The target is a secretion protein from Burkholderiaceae, possibly a single domain of it: MDDTIRSPAGGDPVRRYLAARGLDTRLAHFEGSEFVLGRRVEWGELELSYRFQDGVVFICSVESLRPPEGIGGAVKRLVELLLDIAHEVPEVKEIRGLVTDDAGDREQRIARVRLKQVLMAEGAIEVEYDGARWLSLKVRS

The starting binder is a nanobody, numbered sequentially along its chain: DVQLVESGGGLVQPGGSLRLSCAASESLSNYLYMAWYRQGPGEQRELVAVISLGGYTYYADSVKGRFTISRDNAKNMVYLLMSNLRPEDTAVYYCNRERDPPWGQGTQVTVSS

Structure prediction before any mutation:
Amino acid sequence: MDDTIRSPAGGDPVRRYLAARGLDTRLAHFEGSEFVLGRRVEWGELELSYRFQDGVVFICSVESLRPPEGIGGAVKRLVELLLDIAHEVPEVKEIRGLVTDDAGDREQRIARVRLKQVLMAEGAIEVEYDGARWLSLKVRS
Amino acid sequence: DVQLVESGGGLVQPGGSLRLSCAASESLSNYLYMAWYRQGPGEQRELVAVISLGGYTYYADSVKGRFTISRDNAKNMVYLLMSNLRPEDTAVYYCNRERDPPWGQGTQVTVSS
């Protein structure tokens, strides 16, 4: 039996919180395949793809649904949503995002730099797991 | 652009094992997902396995329990350990971060009784 994120029946407490706020999520699939990577939620001009596992909210991607007036403001509002999730969902212990500096087009790279800046202002630190650098924001201790 | 070099394929008997390797020219820490694909004779390229940067794995139903994907981000390597091979596993195997050109040359796996 495969132990995947799709296995916990209704057990995604982040999904339940978002639903209670009136925010629908959709399954995030790898390349349209049957592989479920996590969930996607729209927040303003942006879409967050996330995975919740072992107390960690992984930021898988942040994409623009439509051009925002200011990308910095849109990212700040997204981080506020992430912090709301972390504070209101007791199972969430950490928000983790990939530190990558050259993937995607220019707008995606700008959004990623802003995301890093805002998360670090909220206390995130760079950490290394398995040879990769992550931003880690621990929210319960 | 990333260059990917697959290796480790060969001719094996049914029930045999092979370990495929994928060497990347860029840091794998830049890629949230890495995947193995395969293309059999006259078939479309199909997704076999996926591994996330954090080590979360996914497998096509046809290979679950027999194949194991892994990645070593420090060495810029992705691996596919294939066990209990069957004739239907015969294909050219490719690695990629997503279905995004350019593709490597692939490595041929042939399972023949």

Nothing here was tested at the bench: all structures and binding effects are a model's predictions.

## Variant 1: Y58→W

The starting design is the first reference, meaning the best design so far. Its Y58, in CDR2, rests against F35 in a target loop. What does the swap Y58→W do?

Result: The variant is predicted to bind worse and is dropped. The model finds no reliable placement for it, so there are no new contacts to interpret. Tryptophan may be too bulky here.

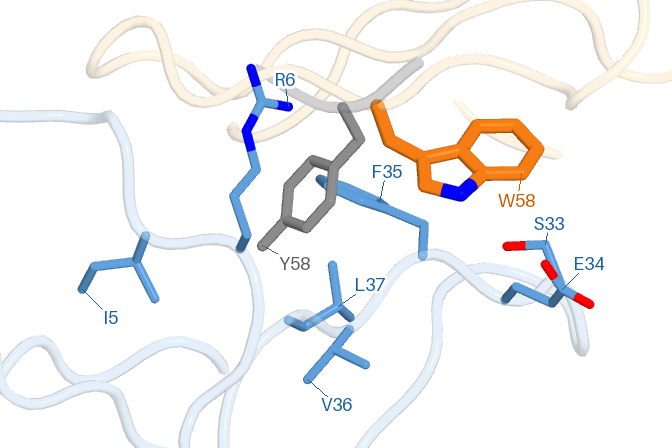
Y58→W near target S33, E34 and F35, with the old side chain gray, the new one orange and target residues blue. Throughout, dashed lines are the polar contacts of just the one model drawn; the text goes by what most predictions agree on, which may be fewer bonds.

## Variant 2: Y56→W

Binder Y56, also in CDR2, lies against target T4 and I5. How does Y56→W compare?

Result: The calculation favors it, and it becomes the reference. W56 takes new partners on the target's strands, contacting R51 and F58 and hydrogen-bonding to Q53. The broad indole probably suits this patch because it can cover both an aromatic ring and an arginine side chain while offering a hydrogen-bond donor.

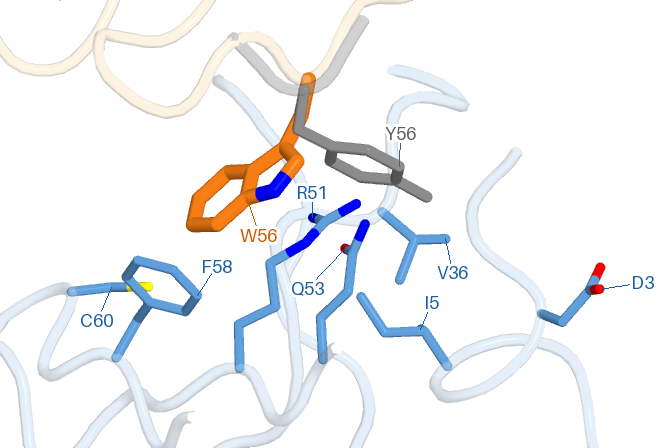
Y56→W with target R51, Q53 and F58.

## Variant 3: Y31→F

In CDR1, binder Y31 only grazes target D102. Does removing its hydroxyl with Y31→F matter?

Result: Predicted binding is about the same, so the reference stands. F31 brushes target L98 instead. Neither ring engages the target much, which likely explains the indifference.

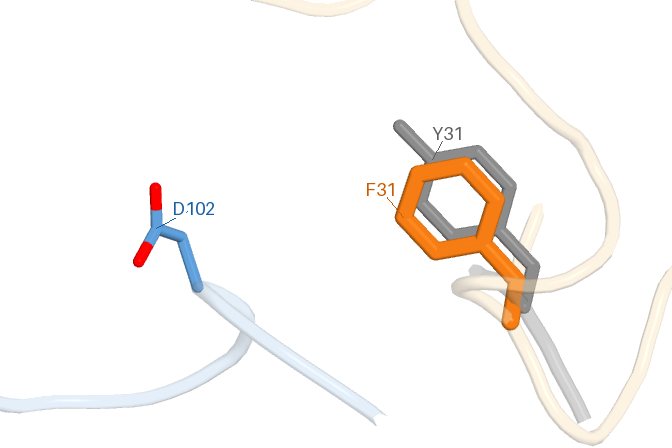
Y31→F beside target D102.

## Variant 4: V50→I and G54→R

Two CDR2 residues change: V50 sits against target F30 and F35, and G54 lightly touches target W134. What follows from V50→I with G54→R?

Result: The pair is strongly disfavored and is discarded. No dependable bound arrangement emerges. Both swaps add bulk, so crowding is plausible, but neither can be blamed individually.

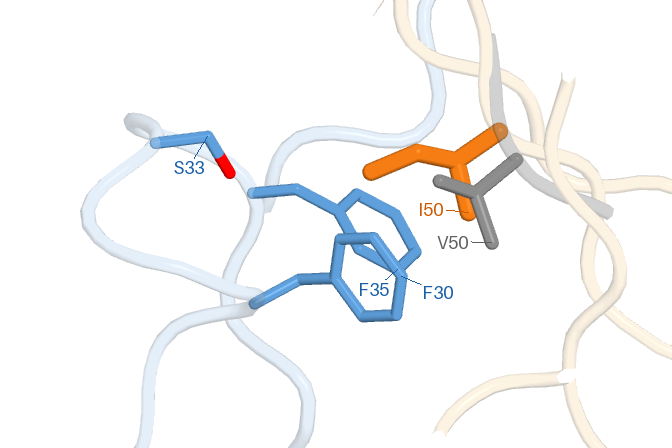
V50→I with target F30, S33 and F35.

## Variant 5: Y33→I and E98→R

Binder Y33 in CDR1 contacts target F30 and L37, while binder E98 in CDR3 lies against the same F30. How do Y33→I and E98→R fare together?

Result: This variant is predicted to bind better, and both swaps enter the reference. I33 keeps both hydrophobic partners, R98 only skims target F30 and E31, and binder A35 loses contact with F30. Isoleucine may fit the patch more compactly, and replacing a negative charge with a positive one may help near the acidic E31. The credit cannot be divided between them.

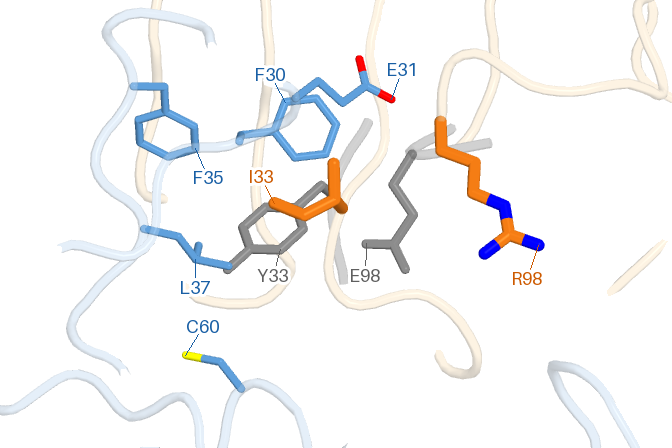
Y33→I and E98→R with target F30, E31 and L37.

## Variant 6: Y31→F

In the updated reference, binder Y31 has no consistent partner on the target. What does Y31→F do in this setting?

Result: The calculation shows no real preference, and tyrosine stays. F31 also lacks a lasting contact, suggesting that the hydroxyl contributes little to this interface.

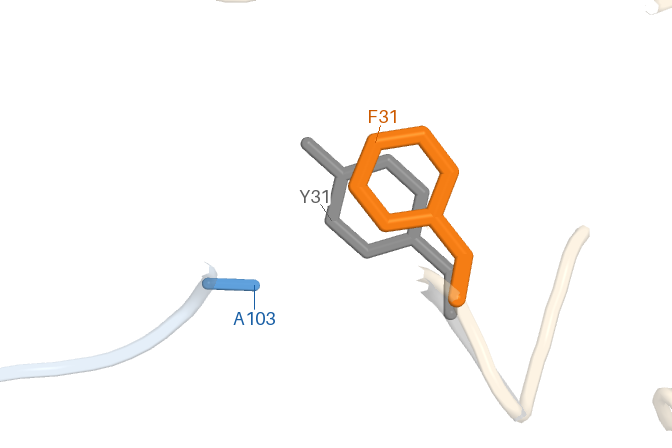
Y31→F with target A103.

## Variant 7: S29→A and W56→R

Binder S29 in CDR1 lightly touches target L98, T100 and G131 through R133. Binder W56 now covers target L37, R51 and F58. What is the effect of S29→A with W56→R?

Result: The calculation disfavors the combination, leaving the reference unchanged. A29 settles against target A132. R56 leaves the strand patch for target F35 and D3, forming a salt bridge with D3 and a hydrogen bond to the backbone of target V36. Binder R97 gains another salt bridge, to target D101. These polar gains apparently fail to offset losing the indole's packing, the serine's hydroxyl, or both.

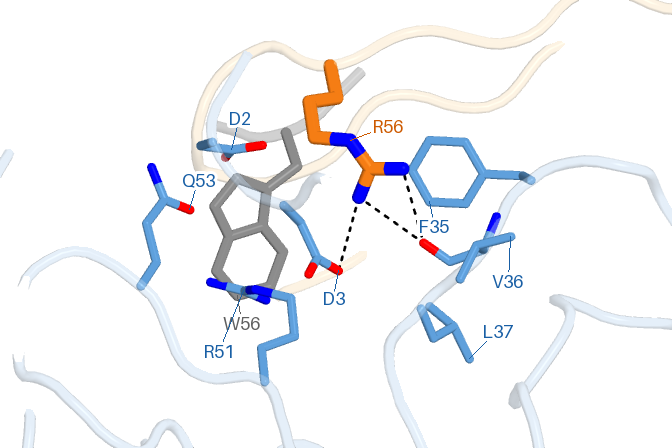
W56→R with target D3, F35, V36 and R51.

## Variant 8: S29→F

Binder S29 still makes only glancing contacts around target G131, A132 and R133. What happens with S29→F alone?

Result: Binding is predicted to be worse, so serine is kept. F29 does rest on target A132, but the firmer contact brings no benefit. This site may prefer a small polar side chain to a hydrophobic one.

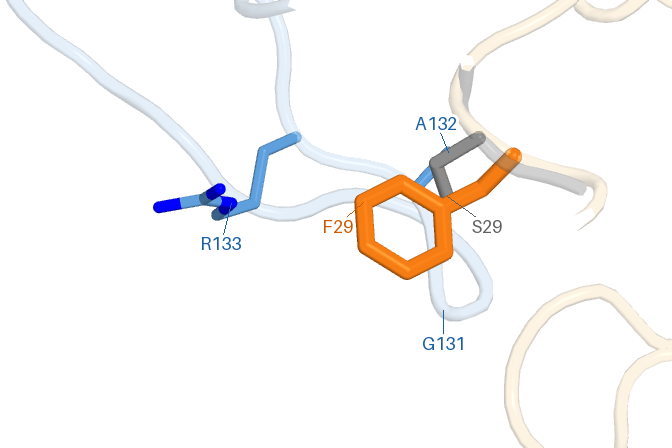
S29→F beside target G131, A132 and R133.

## Variant 9: V50→M

Binder V50 contacts the rings of target F30 and F35. How does the longer, flexible side chain of V50→M compare?

Result: It is predicted to bind far worse and is set aside. M50 touches the same two rings. Binder Y58 shifts from target E34 to S33, and framework N73 gains a hydrogen bond to the backbone of target D130. These changes do not explain so large a drop. Since the variant containing V50→I also fared badly, the space may accept little more than valine.

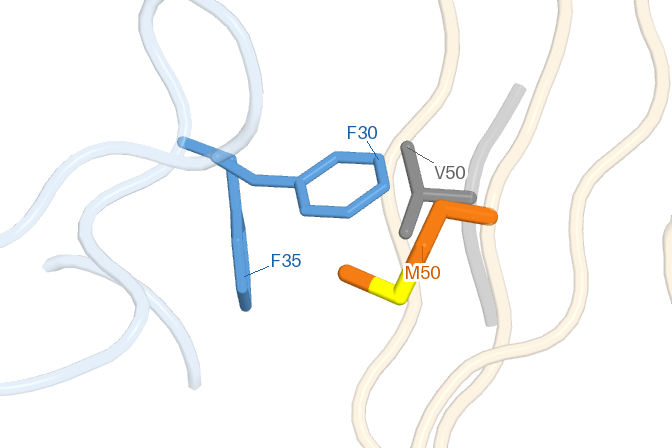
V50→M with target F30 and F35.

## Variant 10: W56→A and R98→K

Binder W56 spans target L37, R51 and F58, while binder R98 sits at the fringe of target F30 and E31. What comes of W56→A with R98→K?

Result: The pair is heavily disfavored, and neither swap is kept. A56 contacts only target F35, whereas K98 keeps the charge and light contacts of arginine. Binder R99 regains a salt bridge to target E31 that the starting design had. Uncovering the strand patch is the likelier cause of the drop, although the paired swaps prevent a firm attribution.

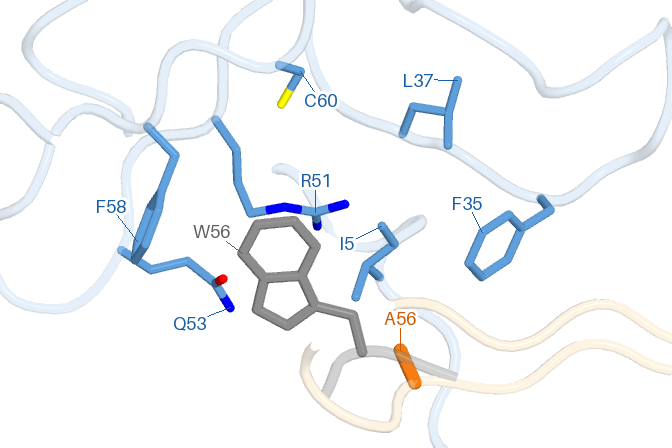
W56→A with target L37, R51 and F58.

## Variant 11: L53→F

Binder L53 in CDR2 nestles against A132 and W134 on a target strand. What does an aromatic ring do here, in L53→F?

Result: The variant is predicted to bind much worse, so leucine remains. F53 holds no consistent contact with the target. The rigid ring may be unable to fit where the branched leucine does.

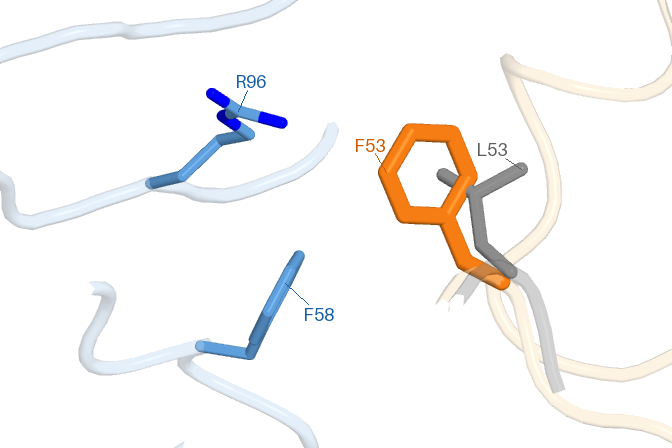
L53→F with target F58 and R96, the old binder overlaid on the new pose.

## Variant 12: G54→A

Binder G54 has no side chain and only brushes target W134. What does adding a methyl group through G54→A do?

Result: The swap is favored by the calculation and joins the reference. A54 contacts both target F58 and W134, and binder R99 recovers its salt bridge with target E31. The methyl probably fills a small hydrophobic gap beside the two rings. A small gap would also fit the poor showing of the variant containing G54→R.

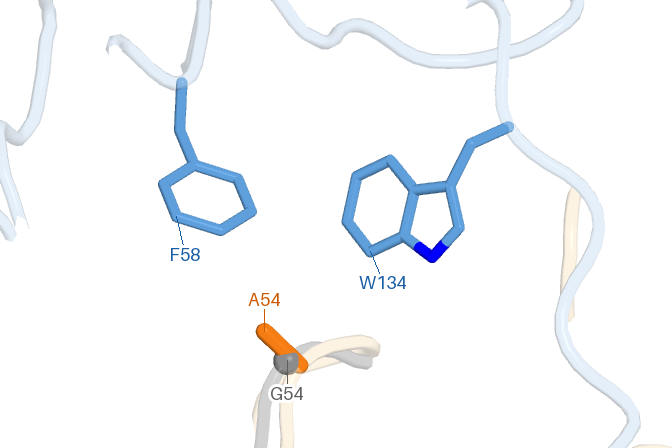
G54→A with target F58 and W134.

## Variant 13: S29→G and Y58→T

In the current reference, binder S29 lies against target R133 and hydrogen-bonds to its backbone. Binder Y58 contacts target E34 and F35. How do S29→G and Y58→T fare?

Result: Predicted binding is far worse, and the reference holds. G29 loses the hydrogen bond and merely skims the target, while T58 retains only F35. Framework Y37 also loses its hydrogen bond and packing with target E31, and binder L32 parts from target L37. Trimming both side chains may loosen two regions at once, but their shares are unknown.

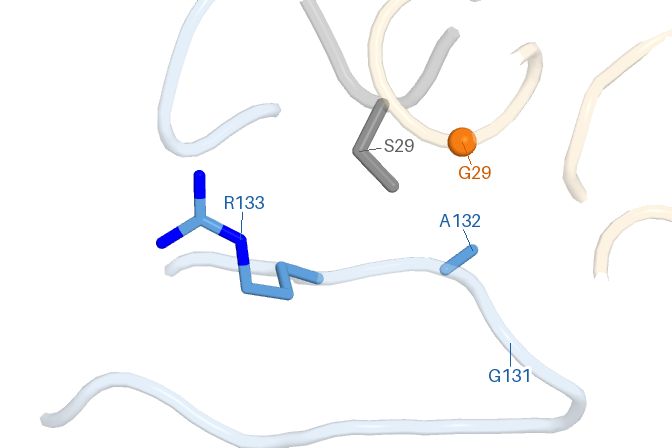
S29→G beside target G131, A132 and R133.

## Variant 14: S27→V

Binder S27 in CDR1 makes slight contact with target R133. What is the effect of S27→V?

Result: The calculation disfavors valine, and it is not adopted. V27 finds no lasting partner. Nearby, binder S29 trades its hydrogen bond and contact with target R133 for contact with A132, and binder L32 loses target L37. Although binder N30 gains a hydrogen bond to target T100, the branched side chain may unsettle how CDR1 sits.

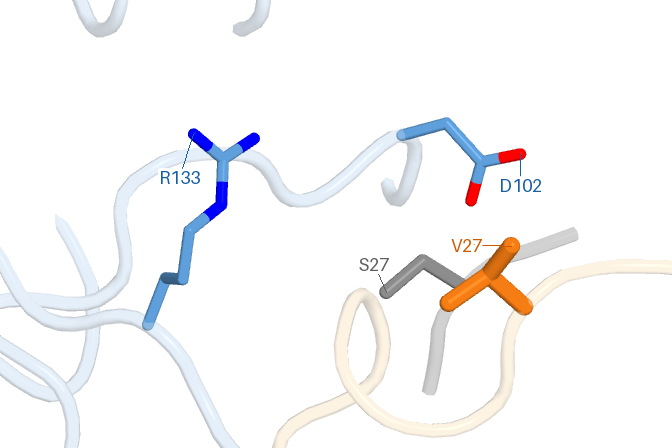
S27→V with target D102 and R133.

## Variant 15: I33→N

Binder I33 now rests on target F30. How does I33→N, similar in size but polar, compare?

Result: This variant is predicted to bind far worse, so isoleucine stays. N33 still touches target F30, but binder S29 loses its hold on target R133 and binder L32 loses target L37. Placing an amide against a hydrophobic ring probably costs it hydrogen bonds to water with little in return. Both tyrosine and isoleucine offer more nonpolar surface.

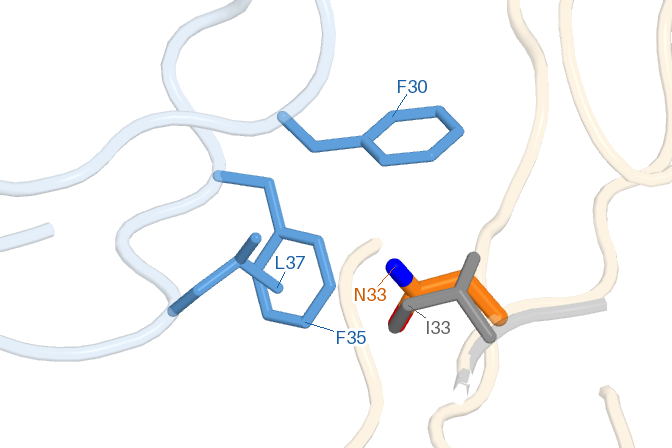
I33→N with target F30, F35 and L37.

## Variant 16: Y58→I

Binder Y58 lies along target E34 and F35. What happens with the aliphatic replacement Y58→I?

Result: The prediction is essentially unchanged, and the reference keeps tyrosine. I58 retains target F35 but not E34. Binder Y37 loses target E31 and binder L32 moves from target L37 to W134, while binder A35 and L47 gain target F30 and F35 respectively. A moderately sized hydrophobic group seems sufficient at position 58. Because the contacts with E31 and L37 also vanished in variant 13, their loss alone is unlikely to explain that drop.

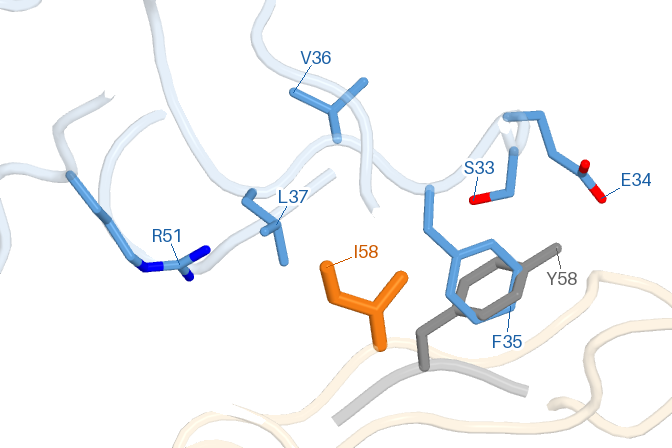
Y58→I with target E34, F35 and L37.

## Variant 17: L53→F

Binder L53 still contacts target A132 and W134, now with A54 as its neighbor. What does L53→F do in this context?

Result: It is strongly disfavored, and leucine is retained. This time F53 reaches target L98, A132 and W134, but binder S29 loses its hydrogen bond and contact with target R133, and binder L32 loses target L37. Taken with variant 11, this suggests that the ring fits poorly, either missing the site or occupying it at the expense of CDR1.

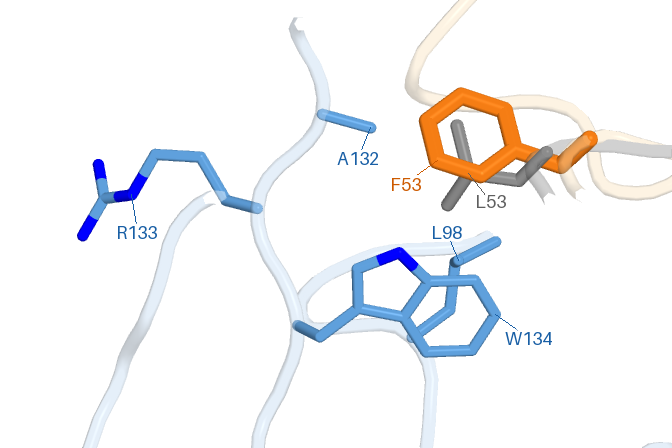
L53→F with target L98, A132, R133 and W134.

## What the predictions favor

The best design overall is variant 12, which carries Y33→I, G54→A, Y56→W and E98→R. It is predicted to bind far better than the starting design, and its interface is modelled with confidence.

Its sequence is: DVQLVESGGGLVQPGGSLRLSCAASESLSNYLIMAWYRQGPGEQRELVAVISLAGWTYYADSVKGRFTISRDNAKNMVYLLMSNLRPEDTAVYYCNRRRDPPWGQGTQVTVSS

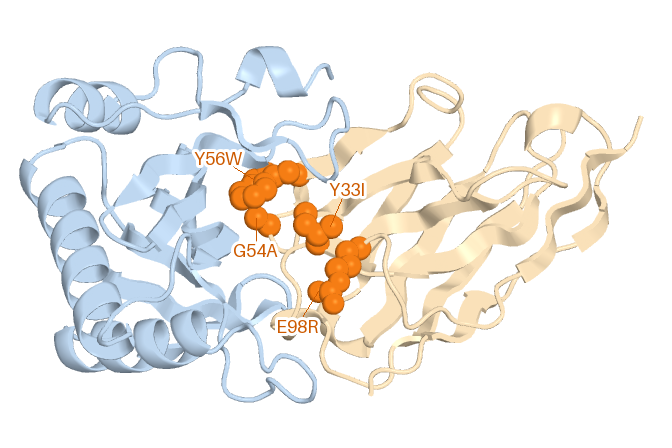
The final complex, with the target pale blue, the binder pale orange and side chains that differ from the start as orange spheres.

The predictions favor closely fitted hydrophobic side chains over the target's strands. Binder position 56 does best with a broad tryptophan across target L37, R51 and F58. Position 54 benefits from a small alanine beside target F58 and W134, and position 53 prefers leucine against target A132 and W134. Binder L32, never varied, covers target L37, C60 and L98.

At the target loop bearing F30 and F35, the calculation favors valine at binder position 50 and a hydrophobic residue such as isoleucine at 33, with tyrosine or isoleucine serving about equally at 58.

Polar contacts flank this core. Binder S29 hydrogen-bonds to the backbone of target R133, while binder Y37 and R99 engage target E31. Arginine at binder position 98 belongs to the favored design, though its own contribution was never isolated. Position 31 accepts tyrosine or phenylalanine.

The swaps to avoid, according to the predictions, are those that put methionine at binder position 50, phenylalanine at 29 or 53, tryptophan at 58, asparagine at 33 or valine at 27. Both paired variants that gave up W56 were also disfavored, despite gaining salt bridges.